A helical surface that mixes greasy side chains with amides and charges poses an awkward chemical problem: a binder must cover the nonpolar patches without burying polar groups that have no partner. The target here, a DUF2799 domain-containing protein from Vibrio, presented such a surface, flanked by loops, to a 119-residue nanobody.

Target sequence: MKWKVLLFSFALVGCSSQITPMLSDDVDAWQSYGEQRASDGYIVQSEKKLLAYAISGEVTSEQYQAYLNGYQLGKEEYCQQDARMLGRLGKPYRGICNDIDPFFQSDYDNAYRLW

Starting nanobody: QVQLVESGGGLVQPGGSLRLSCAASGSTKHIMSMGWYRQAPGEQRESVASMLIVGRTKYADSVKGRFTISRDNAKNTVALQMNSLKPEDTAVYYCHAQAVRGDKEKPYWGQGTQVTVSS

Here is the predicted structure of the unmutated complex.
């Protein structure tokens, strides 16, 4: 029986993208990762930090540029949401919208503080 | 850590054209976007046009169809072709870049170049 059940539990640990995402050499994967990161509201990552996620152990200029382009696309979408609703739902906001919507932070803070 | 140098401003008659150019130097691989802002006397600085490093563009409504942002061959240079200029386009035009420094974004600005549209 049950070695496969134990592997199932171990696989759940391995599925966390927050621990060690494995980015292939495909430039489109880097763009998609950047877009998802900003769409989830996370701050941008430096090239140095991205090294730990690269399957090859290297980050090319093309891959890093694709990551940054994706991040900007996701950030533009993320910052279109209603900051008051985000705050009312108690979701985290990490301050990434200052250049796109200078009122996002204050709208978020005012709604969040009602809790 | 990123330096921006504008060129191409000047005096032009209404209906005329100008082409602004901006070259980035320094840590240019960290650039996320480049673009143009303008500021008229007594007004707030406003975005005019922007371009992501892979080519997606955005324009202010007041300039759509008249202004075109493009990348020059060097890829770290952006240009703003301004056609059908109007007196209300008179402003100081600033090159802008958004770039990663550490684990955060920083804005970088050029010195500005004057564009004057006058009969």
């Amino acid at each position: 029986m049950k070695w496969k059940v134990l592997l199932f539990s171990f696989a759940l640990v391995g599925c966390s993208s927050q621990i060690t995402p494995m980015l292939s050499d495909d430039v489109d994967a880097w763009q998609s990762y950047g877009e998802q990161r900003a769409s989830d509201g996370y701050i941008v990552q430096s090239e140095k930090k991205l090294l730990a996620y690269a399957i090859s152990g290297e980050v090319t200029s093309e891959q890093y540029q694709a990551y940054l382009n994706g991040y900007q696309l996701g950030k533009e979408e993320y910052c279109q949401q209603d900051a008051r609703m985000l705050g009312r739902l108690g979701k985290p906001y990490r301050g990434i919208c200052n250049d796109i919507d200078p009122f996002f932070q204050s709208d978020y803070d005012n709604a969040y503080r009602l809790w | 850590q990123v330096q921006l140098v504008e060129s191409g401003g000047g005096l032009v008659q209404p209906g005329g054209s100008l082409r602004l150019s901006c070259a980035a130097s320094g840590s240019t691989k960290h650039i996320m976007s480049m673009g143009w802002y303008r500021q008229a006397p007594g007004e707030q600085r406003e975005s005019v046009a922007s371009m992501l490093i892979v080519g997606r563009t955005k324009y202010a409504d007041s300039v759509k169809g008249r202004f075109t942002i493009s990348r020059d061959n060097a890829k770290n240079t952006v240009a703003l072709q301004m056609n059908s200029l109007k007196p209300e386009d008179t402003a100081v035009y600033y090159c802008h870049a958004q770039a990663v420094r550490g684990d955060k974004e920083k804005p970088y600005w050029g010195q500005g170049t004057q564009v004057t549209v006058s009969s």

All structures and binding outcomes below were computed by a predictive model, and none was measured in an assay. Residues are numbered sequentially along each chain, not by an antibody scheme. Each variant was made from, and compared with, the best design so far, called the reference.

The first mutation was Arg56→Leu in the binder's CDR2, where arginine formed a salt bridge with target Glu76. Predicted affinity was compromised, and the reference stood. The variant could not be placed on the target with confidence. Leucine, shorter and wholly nonpolar, was probably a poor neighbor for a carboxylate.

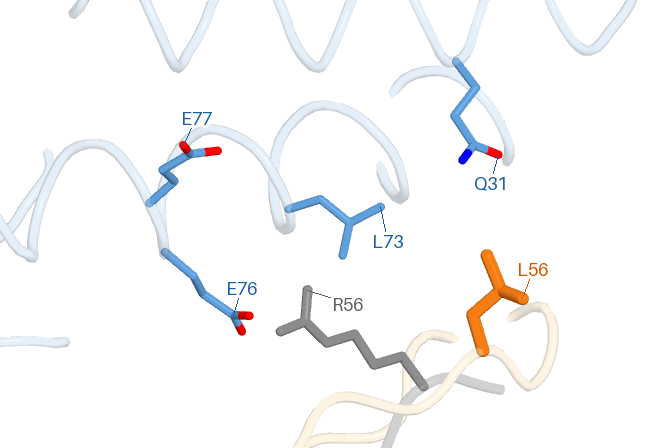
Arg56→Leu near target Leu73, Glu76 and Glu77, with the old side chain in gray, the new one in orange and target residues in blue. Dashes in these pictures mark polar contacts in a single prediction; the description keeps to bonds found in a majority of the models.

Asp103→Glu lengthened a CDR3 side chain that hydrogen-bonded to target Ser46, including its backbone. In this variant, predicted recognition of the target was intact, though no better, so aspartate stayed. Glutamate only brushed the target's Ile43 to Ser46 loop and Lys49. The hydrogen bonds were apparently dispensable, or their loss was offset in some way the contacts did not show.

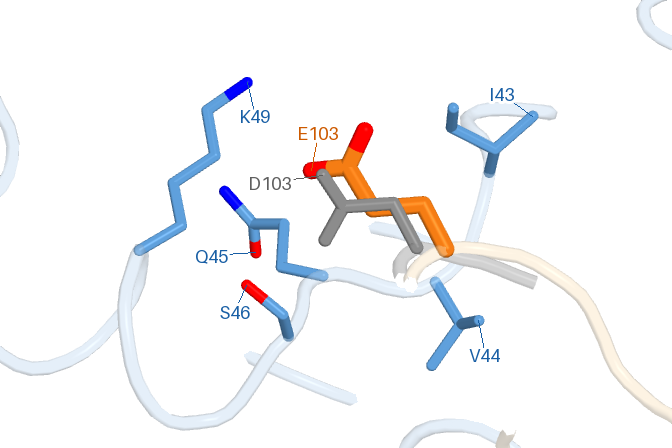
Asp103→Glu beside target Ile43, Val44, Gln45, Ser46 and Lys49.

In CDR1, Met32→Ile replaced a residue that lay against target Leu68, Tyr71 and Gln72. The modelled effect on binding was a probable impairment, and a large one, so methionine remained. No reliable binding geometry emerged. Isoleucine is also hydrophobic, but it branches next to the backbone, a shape this spot may not have accommodated.

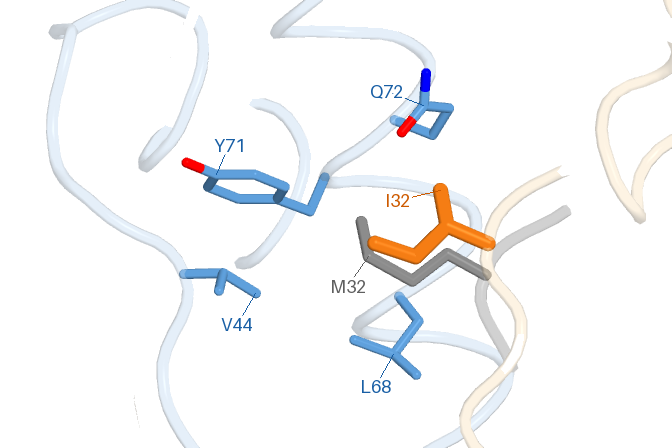
Met32→Ile among target Val44, Leu68, Tyr71 and Gln72.

Ile31→Tyr altered the adjacent binder residue, which only grazed target Leu68. With this mutation, engagement of the target was expected to be severely impaired, and it was discarded. The model found no convincing complex. So faint an original contact could not explain the loss; isoleucine may instead have supported the shape of CDR1.

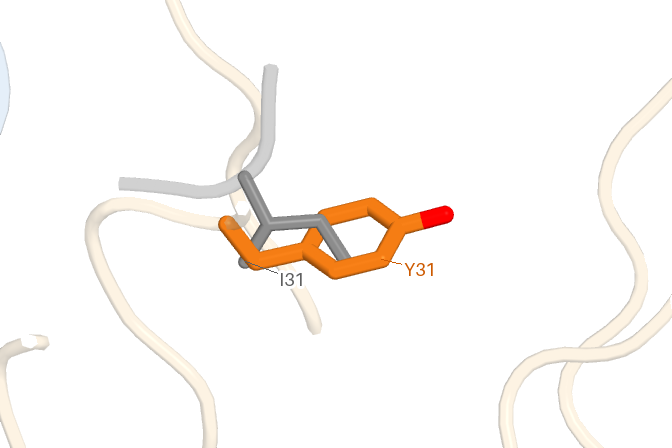
Ile31→Tyr, with the variant laid onto the earlier design's pose and no target residue close enough to be drawn.

Lys104→Gly removed a CDR3 side chain from a residue that scarcely reached target Val44. The predicted affinity exceeded that of the reference, and this variant took its place. Gly104 formed a backbone-to-backbone hydrogen bond with Val44, while binder His30 switched its hydrogen bond from target Tyr64 to Glu47. Glycine's flexibility probably let the two main chains pair.

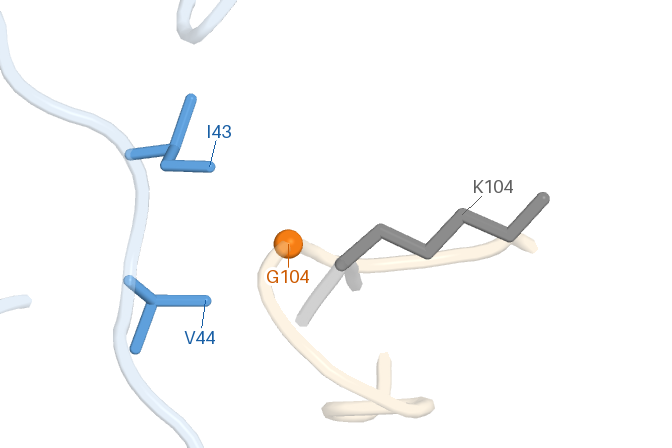
Lys104→Gly beside target Ile43 and Val44.

Met32→Tyr was tested in the new reference, where the binder's methionine touched target Val44 as well as Leu68, Tyr71 and Gln72. Computed affinity was badly compromised, and the mutation was dropped. The variant had no dependable pose, plausibly because a rigid aromatic ring was too bulky for the space methionine had filled.

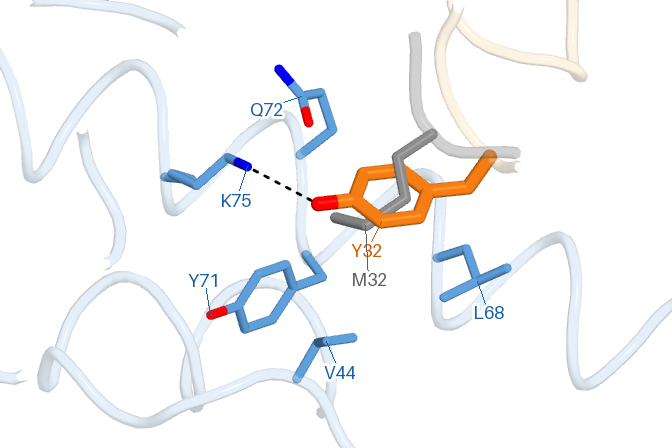
Met32→Tyr among target Val44, Leu68, Tyr71, Gln72 and Lys75.

Met32→Asn put a small amide in place of the same methionine and its four target neighbors' nonpolar partner. Predicted recognition was far poorer, and the reference was unchanged. Again the complex could not be modelled with confidence. Asparagine would have covered less of target Val44 and Leu68, and probably paid a price for shedding water beside them.

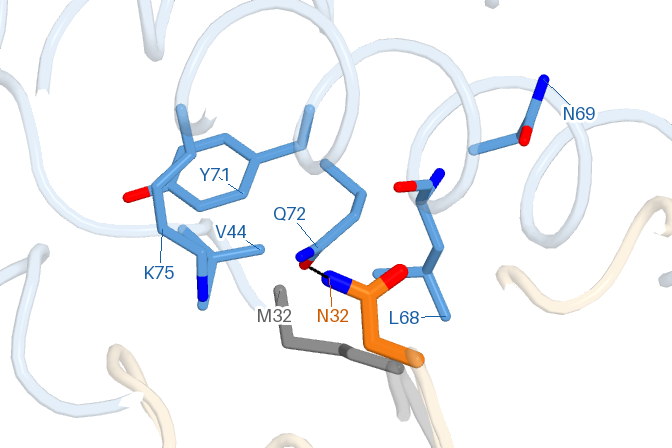
Met32→Asn among target Val44, Leu68, Asn69, Tyr71, Gln72 and Lys75.

Met32→Leu exchanged that methionine, still resting on target Val44, Leu68, Tyr71 and Gln72, for a branched side chain of similar volume. The computed effect was a probable improvement, and the variant became the reference. Leu32 packed against Leu68 and Gln72 and hydrogen-bonded to Gln72 through the backbone. Binder Ser33 gained a hydrogen bond to target Asp99, binder Ile53 and Val54 reached target Gln72 and Leu73 respectively, and binder Leu52 left Gln72. Taken together, the substitutions at 32 suggested a need for a medium-sized nonpolar side chain without a branch next to the backbone.

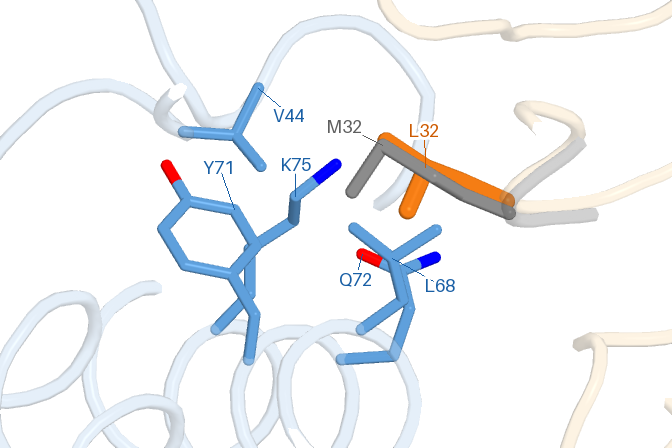
Met32→Leu among target Val44, Leu68, Tyr71, Gln72 and Lys75.

Glu105→His changed a CDR3 residue that formed a salt bridge with target Lys75 but also sat near the like charge of target Asp99. Engagement was predicted to be greatly impaired, so glutamate was retained. The histidine variant lacked a credible pose. The attraction to Lys75 probably outweighed any repulsion from Asp99, although histidine changed the shape as well as the charge.

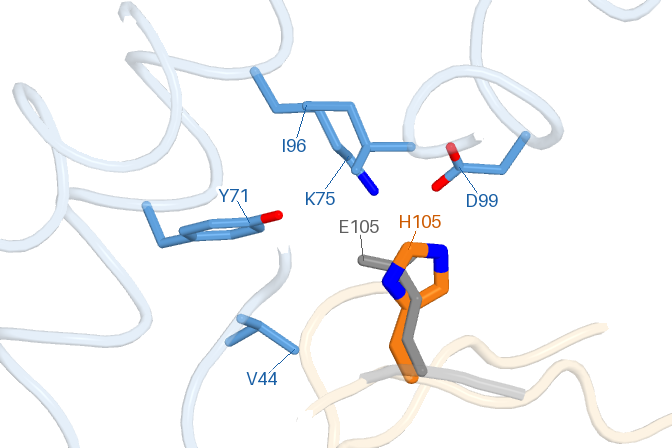
Glu105→His near target Val44, Tyr71, Lys75, Ile96 and Asp99.

Arg56→Tyr returned to the binder arginine, which now both lay against target Glu76 and paired with its charge. The expected affinity roughly equalled that of the reference, and arginine was kept. Tyr56 packed on target Leu73 and Glu76, while binder Val100 lost contact with target Leu68. A salt bridge was thus not obligatory here. Tyrosine shares with arginine a long reach and a polar tip, which may explain why it was tolerated where leucine had not been.

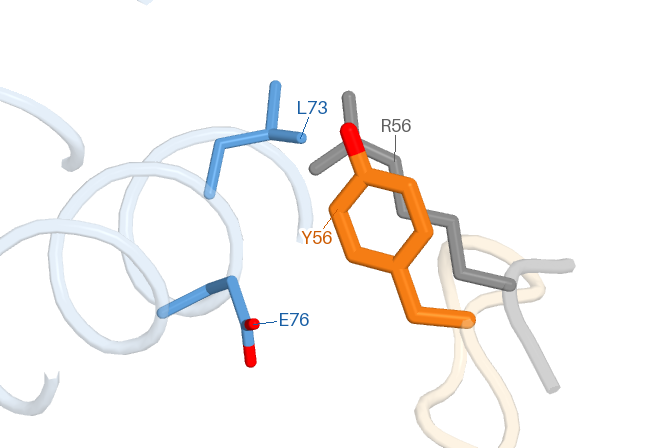
Arg56→Tyr beside target Leu73 and Glu76.

Gly104→Ser added a small side chain to the binder residue whose backbone bonded to that of target Val44. Predicted affinity was heavily compromised, and glycine stayed. Ser104 made only marginal contact with Val44, as lysine had, and binder Ile53 and Val100 came away from target Gln72 and Leu68 respectively. The main-chain pairing seemed to require a conformation or a close approach that glycine allowed and the other two did not.

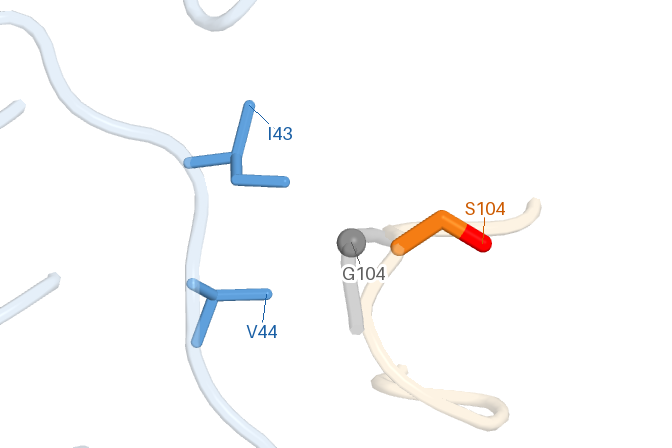
Gly104→Ser beside target Ile43 and Val44.

Leu52→Lys introduced a positive charge in CDR2, where leucine rested against target Glu76. In the model, recognition of the target was much poorer, and the variant was set aside. No trustworthy arrangement of the two chains was found. Although a nearby acid might seem to invite lysine, the position probably depended on nonpolar packing, which would make an ammonium group costly to bury.

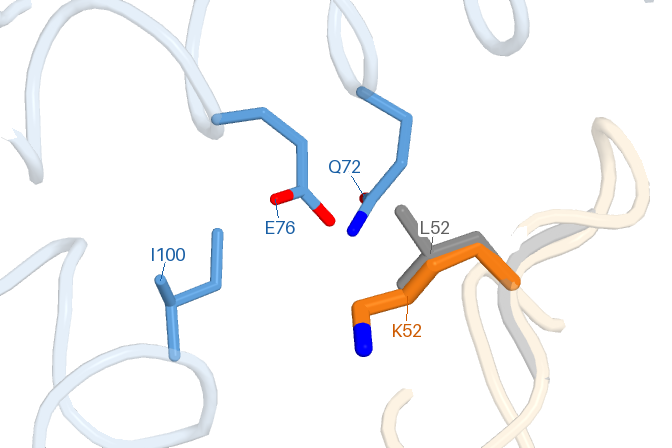
Leu52→Lys near target Gln72, Glu76 and Ile100.

Ser33→Ala deleted the CDR1 hydroxyl of a residue that hydrogen-bonded to target Asp99. The prediction was a probable impairment of large size, so serine remained. Ala33 made only glancing contact with target Gln72 and Asp99. Since the two side chains differ by just one oxygen, the hydrogen bond was the likeliest source of the difference.

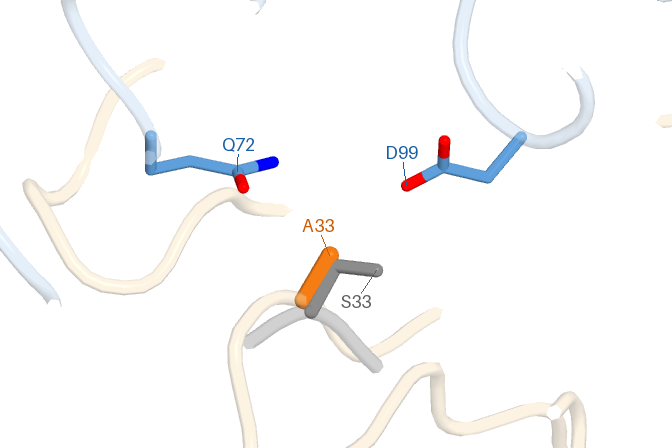
Ser33→Ala beside target Gln72 and Asp99.

His30→Tyr enlarged a CDR1 ring that hydrogen-bonded to target Glu47 and leaned on target Tyr64. Engagement was expected to be enhanced, and this variant became the reference. Tyr30 preserved both interactions and also packed against Glu47. The larger ring probably covered more surface while still offering the carboxylate a donor.

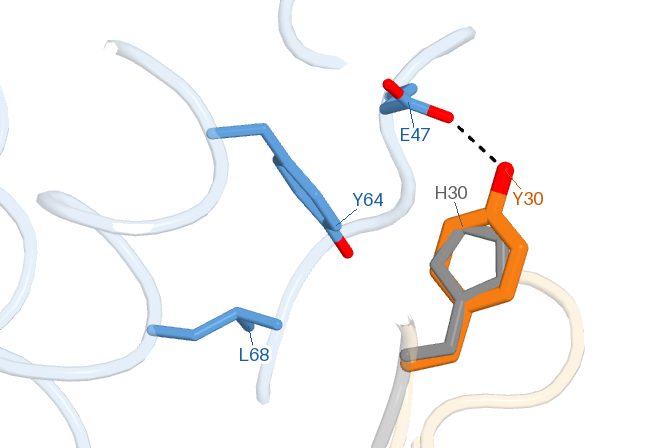
His30→Tyr near target Glu47, Tyr64 and Leu68.

Val54→Ile added a carbon to a CDR2 residue lying on target Asn69 and Leu73. The modelled affinity about matched that of the reference, which kept its valine. Ile54 touched the same target residues, so the extra bulk apparently found nothing further to cover.

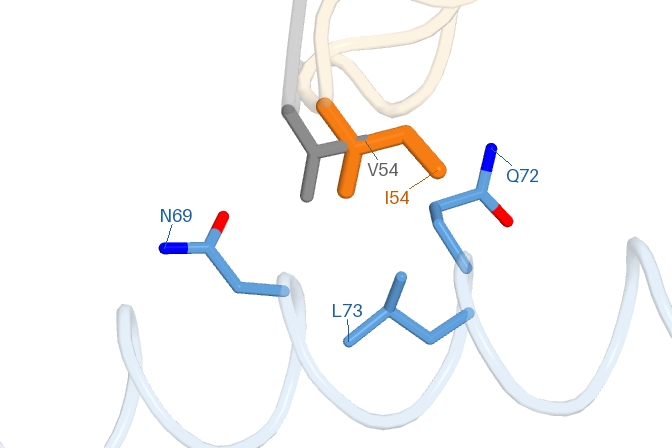
Val54→Ile near target Asn69, Gln72 and Leu73.

Leu52→Phe and Val54→Thr were made together in CDR2. The leucine had been touching target Glu76 and Ile100, and the valine target Asn69 and Leu73. Predicted affinity was improved, and both mutations were adopted. Phe52 packed on target Gln72, Asp99 and Ile100, and Thr54 on Gln72 and Leu73. Binder Lys29 gained a backbone hydrogen bond to target Gln65, whereas binder Leu32 lost its packing and hydrogen bond with Gln72. The ring may have spanned the gap between helix and loop, and threonine may have suited the partly polar surface, but neither was tested alone, so the gain could be assigned only to the pair.

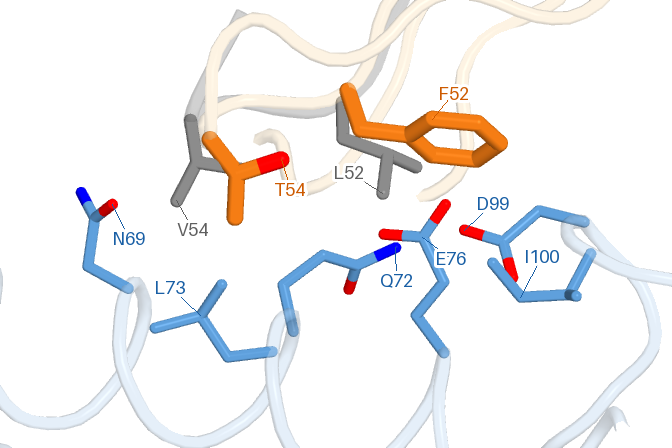
Leu52→Phe and Val54→Thr among target Asn69, Gln72, Leu73, Glu76, Asp99 and Ile100.

This last variant was the best overall. It carried His30→Tyr, Met32→Leu, Leu52→Phe, Val54→Thr and Lys104→Gly, had a confidently modelled interface, and was predicted to bind far better than the starting nanobody.

Final nanobody: QVQLVESGGGLVQPGGSLRLSCAASGSTKYILSMGWYRQAPGEQRESVASMFITGRTKYADSVKGRFTISRDNAKNTVALQMNSLKPEDTAVYYCHAQAVRGDGEKPYWGQGTQVTVSS

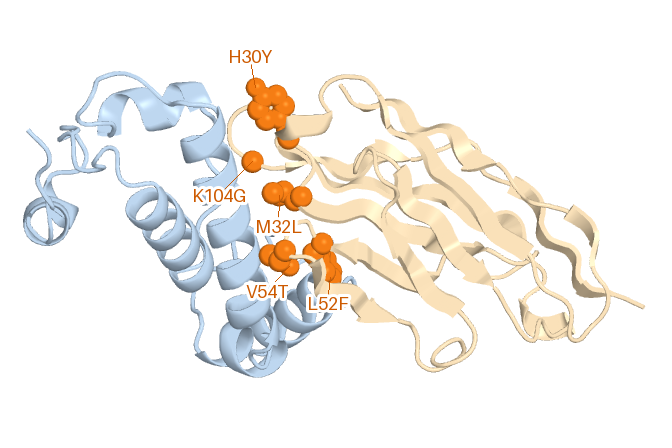
The whole final complex, with the target in pale blue, the binder in pale orange and the side chains that differ from the start as orange spheres.

Against this target, the predictions favored closely fitted packing along the helix that bears Leu68, Gln72 and Leu73, with polar anchors around it. In the binder's CDR1, that meant tyrosine at 30 against target Glu47 and Tyr64, isoleucine retained at 31, leucine at 32 on target Leu68, and a serine hydroxyl at 33 for target Asp99. CDR2 did best with phenylalanine at 52 paired with threonine at 54, and needed a long, polar-tipped side chain at 56, arginine or tyrosine, beside target Glu76. CDR3 called for glycine at 104 to pair with the backbone of target Val44, and glutamate at 105 facing target Lys75.

The predictions were indifferent to glutamate for aspartate at binder position 103 and to isoleucine for valine at 54. They disfavored isoleucine, tyrosine or asparagine at 32, tyrosine at 31, alanine at 33, lysine at 52, leucine at 56, either tested side chain at 104, and histidine at 105.